# Mutating a minibinder against a protein of plasmid pARN4

The target was a protein from plasmid pARN4 of Sulfolobus islandicus.

Target sequence: MEQQLIIYAGARKIRKNGKYYLITIKNETMRFLNNPKYVLVVLKYENKEIPIGVREIVKRRTTNSKGVFTIYTVSIPKYLTPYLKLNNLIDKKLDVILIPFDNLEVI

Starting binder: SLKLTIFKLIKLVMRKAKQVGDKDVMKKVKDIEKRAKKIKDKDAYPLFQELVKVFLKFLRENASNFKIKYDQ

Predicted complex (target, then binder):
Amino acid sequence: MEQQLIIYAGARKIRKNGKYYLITIKNETMRFLNNPKYVLVVLKYENKEIPIGVREIVKRRTTNSKGVFTIYTVSIPKYLTPYLKLNNLIDKKLDVILIPFDNLEVI
Amino acid sequence: SLKLTIFKLIKLVMRKAKQVGDKDVMKKVKDIEKRAKKIKDKDAYPLFQELVKVFLKFLRENASNFKIKYDQ
């Protein structure tokens, strides 16, 4: 059984949720990753790689006009917020690279 | 802590580099480990950036040995 080592999850903006900054993970991406609890998250903008860290994936339920949906999020550590703001990255579409951390063992 | 993350990632990268026989990556990761032991957690982010850069380059160069997926 092959393990998923790295996934390019497409580009998205960072979301603000109260005092936290979040990155959403699509359900399809979660399936490709085989539902990991932890991922190494790296953001990329104009060939700069900005590692976020190993983050817990948090399952959330949300509702819109189309119904109730499950989404998955990872948080950005608070100490990186000033760096992201100073470089005007909060409002930009960033490439998201995910590496499942608890599933990276290879025999 | 960020240093703990660095040491866990070092273990992973070293194991993967050994599996494919990439001695250059093994050397780079050992150097990063030595430097990580000498610094405080609050000063670790640039070293974490360096380690992630080594790891991602290693993965791209060895893509035939690891599964890489694109989610558009």

All structures and effects on binding described here were predicted by computer, not measured.

## 1. Y45M

Y45M yielded a binder predicted to grip the target about as firmly as its parent, and was not kept. In binder helix 3, the tyrosine had hydrogen-bonded to the backbone of target P51 and lain against P51, Y79 and L80. Methionine lost that bond and touched target P51 and Y83. The binder also shifted, its first helix gaining contact with target Y79 while leaving V54, F101 and L104, so gains and losses may have cancelled.

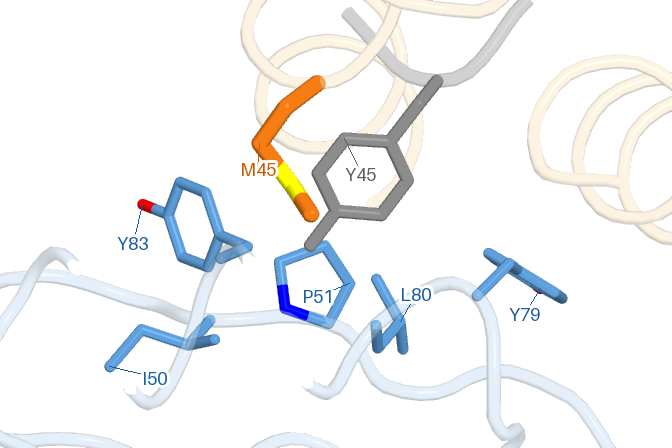
Y45M, with the old side chain in gray, the new one in orange, and target I50, P51, Y79, L80 and Y83 in blue. In every panel, a dashed line is a polar contact in that particular model; only those that persist from model to model count as bonds in the text.

## 2. A63P

Relative to the parent, A63P made the predicted interaction stronger, and this design became the new parent. Neither residue at this binder loop position made lasting contact with the target. Nearby, however, the binder's S64 backbone gained a hydrogen bond to target Q3 and binder L59 reached target Y8, although some helix 3 contacts disappeared, including the salt bridge from R60 to target E49. Proline restricts the backbone and may have settled the loop in a favorable shape.

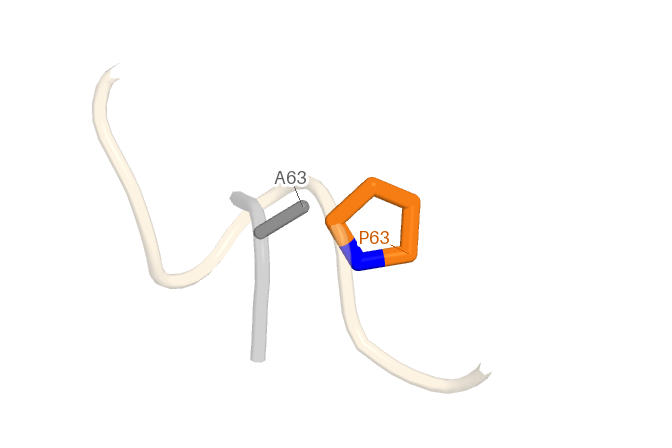
A63P, with no target residue near enough to be drawn.

## 3. K67L

K67L left the computed affinity essentially unchanged and was set aside. In the binder's strand, lysine and leucine both paired with the backbone of target Q4 and I6 and rested against L5. Such pairing uses main-chain atoms, which probably explained the tolerance. An added backbone hydrogen bond to target Q3 brought no evident benefit.

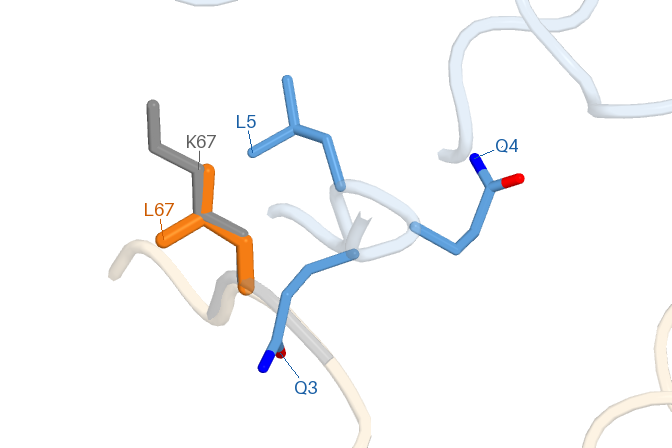
K67L beside target Q3, Q4 and L5.

## 4. Q19V/F48Y

When the binder took on Q19V/F48Y, its predicted engagement with the target was severely impaired, and the parent was retained. Binder Q19, in helix 1, had only grazed target M1, whereas F48, in helix 3, had sat against target P51 and G53. The mutant could not be placed reliably, so its contacts were unknown. An added hydroxyl may have fitted poorly against that largely nonpolar patch, but neither mutation was tested alone.

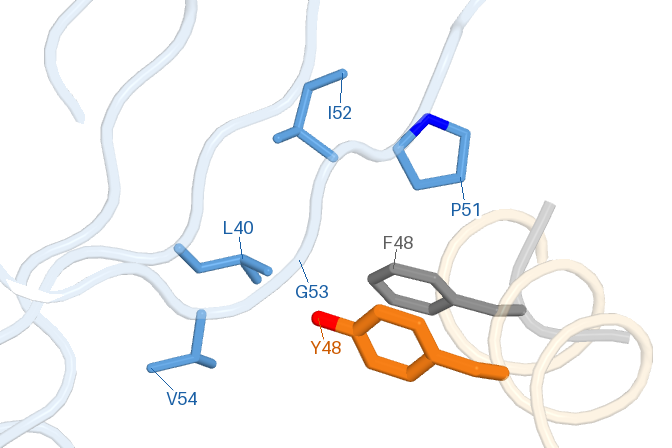
F48Y with target L40, P51, I52, G53 and V54.

## 5. L2D/K67N

When L2D/K67N was introduced into the parent, modelled binding improved, and both mutations were carried forward. At the start of binder helix 1, leucine had scarcely reached target Y79, while aspartate, a good acceptor for a tyrosine hydroxyl, hydrogen-bonded to it. Binder N67 preserved the strand pairing and touched target Q3 as well as L5. Either change could have supplied the gain.

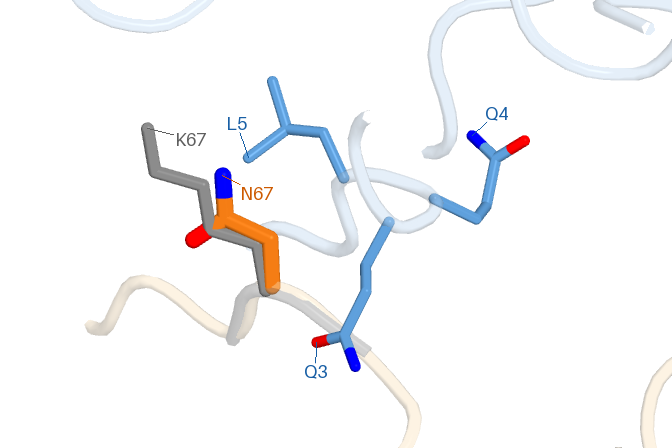
K67N alongside target Q3, Q4 and L5.

## 6. F55Y/I68F

The F55Y/I68F variant was predicted to be far less able to bind the target, and was discarded. In the parent, F55 of helix 3 had met target I99, and I68 of the strand had met target Y8. No dependable arrangement emerged for the mutant complex. A buried hydroxyl at 55 or a bulky ring at 68 might have disrupted hydrophobic packing, but their effects could not be separated.

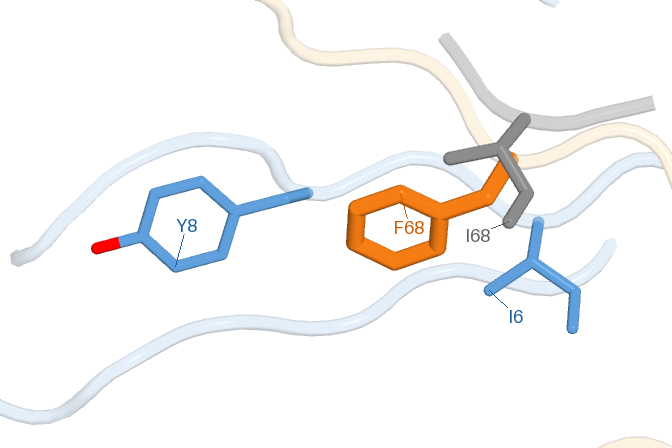
I68F with target I6 and Y8.

## 7. R15Y

R15Y gave a binder expected to hold the target about as firmly as the parent, which stayed in place. The arginine, in binder helix 1, had no persistent target partner, and tyrosine merely brushed target M1, apparently finding little surface to bury. Contacts from binder F66 to target Q4 and binder Q72 to target K26 lapsed without evident cost.

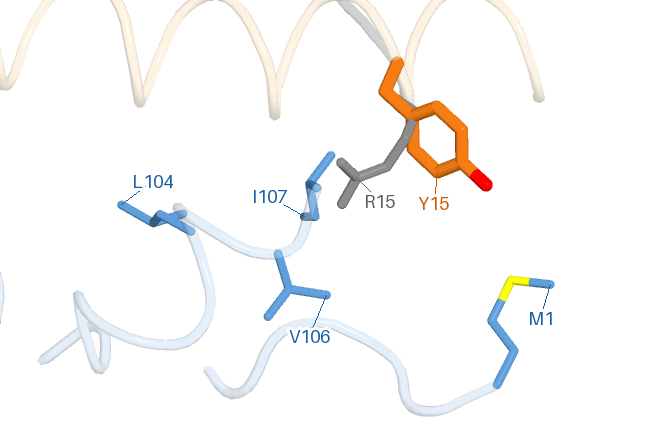
R15Y near target M1, L104, V106 and I107.

## 8. K16R

Compared with the parent, K16R weakened the modelled interaction and was rejected. The lysine, in binder helix 1, had lightly touched target Q3 and Q4. Arginine kept the positive charge and formed a hydrogen bond to the backbone of target E2. These contacts did not explain the decline.

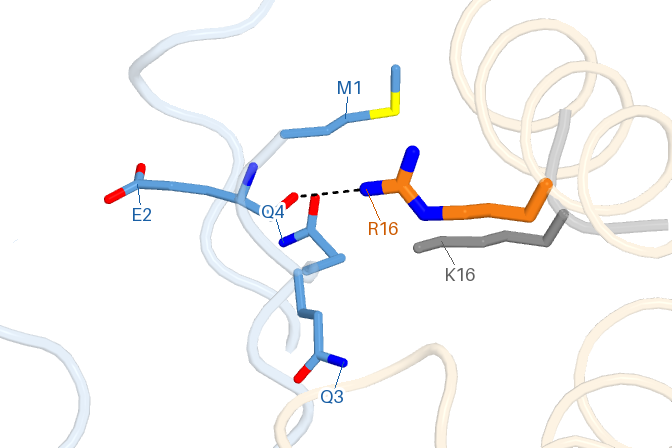
K16R with target M1, E2, Q3 and Q4.

## 9. D2N

D2N kept the predicted affinity about the same, so the parent retained aspartate. Both side chains hydrogen-bonded from binder helix 1 to target Y79. Because asparagine is similar in shape but neutral, the result suggested that negative charge was unnecessary here.

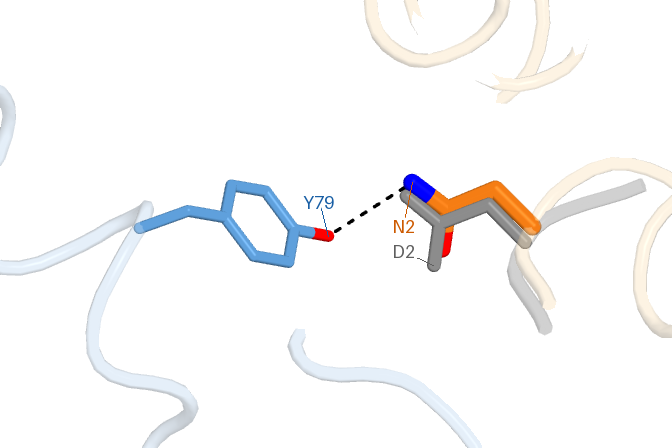
D2N beside target Y79.

## 10. D2A/Y45L

Once the binder took on D2A/Y45L, its modelled engagement was greatly impaired, and the pair was dropped. Alanine lost the hydrogen bond to target Y79. Leucine still touched target L80 but gave up both packing and hydrogen bonding with P51. Loosening helices 1 and 3 together on the same target patch plausibly caused the decline, though each mutation's share was unknown.

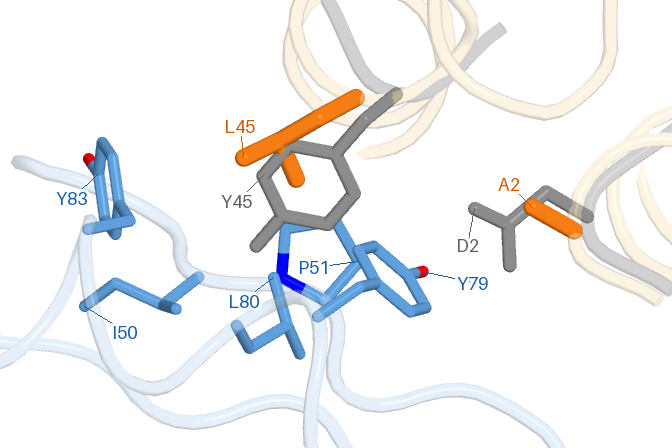
Y45L and D2A with target I50, P51, Y79, L80 and Y83.

## 11. K69R

When K69R was introduced, predicted binding held steady, and the parent was kept. In the binder's strand, both residues paired with the backbone of target I6 and Y8 and leaned on F32. Each has a long aliphatic stem, which could presumably cover the aromatic ring equally well.

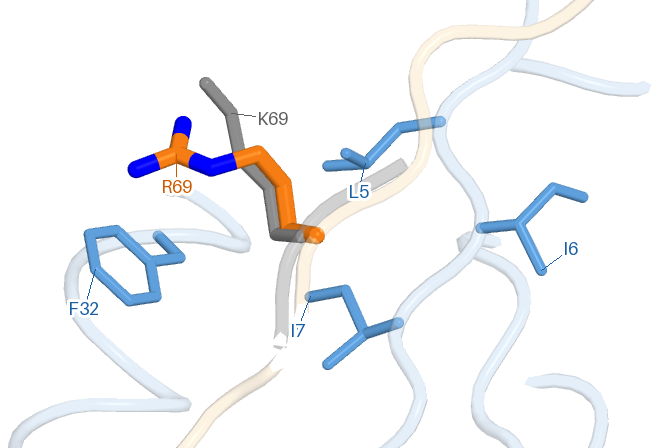
K69R with target L5, I6, I7 and F32.

## 12. R60G

The R60G variant was computed to be about as able to bind as the parent, and was not adopted. The arginine, in binder helix 3, had placed its positive charge near that of target K44, while glycine made no stable contact. Any relief from repulsion may have been small, or offset by glycine's poor helix propensity.

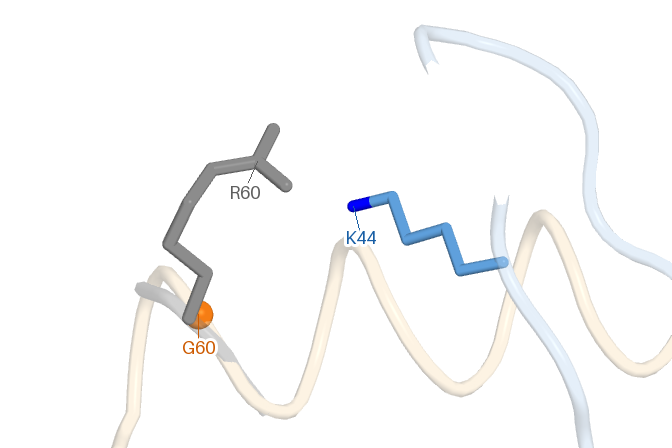
R60G near target K44.

## 13. N67I/I68V

N67I/I68V yielded a binder predicted to grip far less firmly than the parent, and went no further. Both strand positions kept their partners: 67 still paired with target Q4 and I6 and touched Q3 and L5, and 68 still met target Y8. Contacts were even added elsewhere, leaving the large loss unexplained. The shorter valine might have packed less snugly, but neither mutation was isolated.

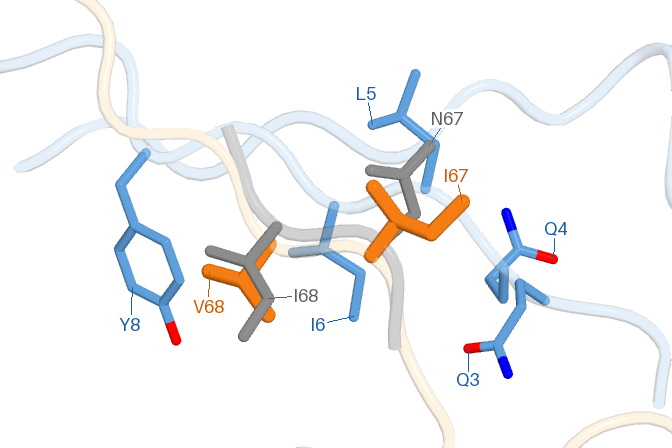
N67I and I68V with target Q3, Q4, L5, I6 and Y8.

## 14. N65S

Relative to the parent, N65S made the computed interaction neither clearly stronger nor weaker, and was not retained. Both small polar residues in this binder loop only skimmed target Q3, so there was probably little to gain or lose.

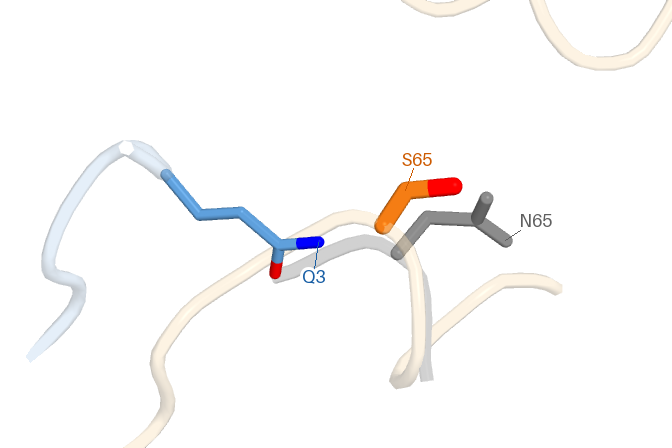
N65S beside target Q3.

## 15. K69L

K69L left the expected affinity much as it was, and the parent kept lysine. Leucine maintained the strand's backbone bonds to target I6 and Y8 and its contact with F32, and also reached L5. Together with K69R, this suggested that main-chain pairing and some aliphatic surface sufficed, with or without a charge.

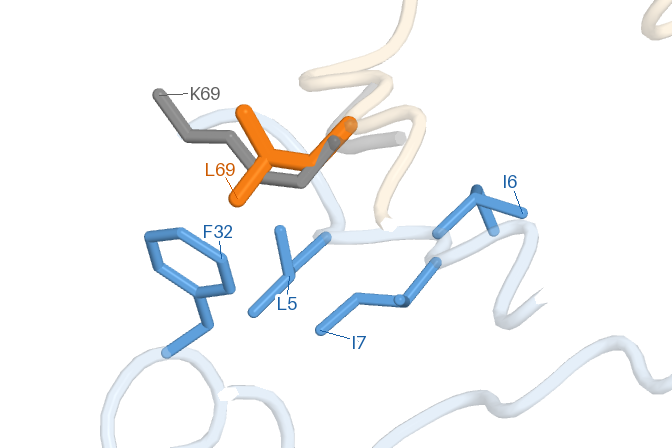
K69L with target L5, I6, I7 and F32.

## 16. Y45W

When the binder took on Y45W, its predicted engagement was enhanced, and the mutation was kept. In the parent's helix 3, tyrosine had covered target P51 and L80. Tryptophan held those contacts and the hydrogen bond to the P51 backbone while spreading onto target I50, Y79 and Y83. The broader indole probably filled this hydrophobic patch more fully, with its NH replacing the hydroxyl as donor. Binder K53 also gained a salt bridge to target E49.

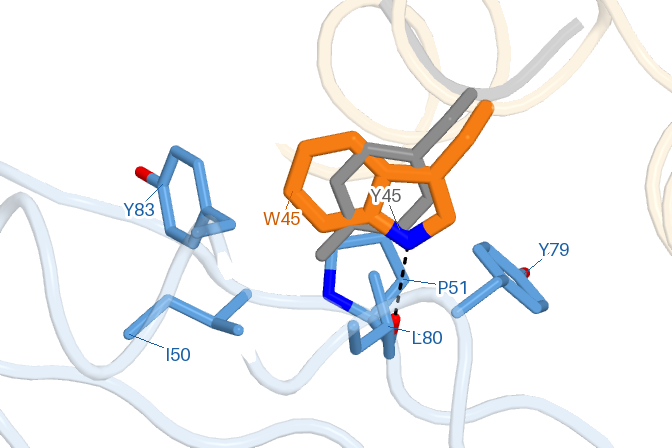
Y45W among target I50, P51, Y79, L80 and Y83.

## What the target wants from a binder

The best design carried L2D/Y45W/A63P/K67N. Its interface was modelled with confidence, and it was predicted to bind far better than the starting binder.

Final binder: SDKLTIFKLIKLVMRKAKQVGDKDVMKKVKDIEKRAKKIKDKDAWPLFQELVKVFLKFLRENPSNFNIKYDQ

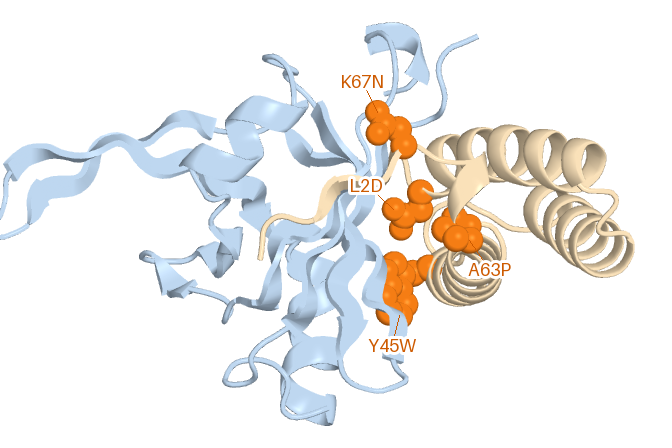
The whole final complex, with the target pale blue, the binder pale orange, and side chains that differ from the start as orange spheres.

The predictions favored a binder strand paired through positions 67, 69 and 71 with the backbone of target Q4, I6 and Y8, preceded by proline at loop position 63. Leucine could replace lysine at 67 or 69, so neither appeared to need a charge.

On the target patch around P51, Y79 and L80, they favored a large aromatic hydrogen-bond donor at binder position 45, with tryptophan best, although methionine matched tyrosine in a shifted arrangement. At binder position 2, aspartate and asparagine served equally as partners for target Y79. Binder F48, V52, F55, L56, L59 and I68 supplied further hydrophobic contact.

The predictions argued against K16R, and strongly against Q19V/F48Y, F55Y/I68F, D2A/Y45L and N67I/I68V. Because those large losses came from paired mutations, the cautious inference was to preserve binder F48, F55, N67 and I68, and to avoid stripping the hydrogen bonds from positions 2 and 45 together.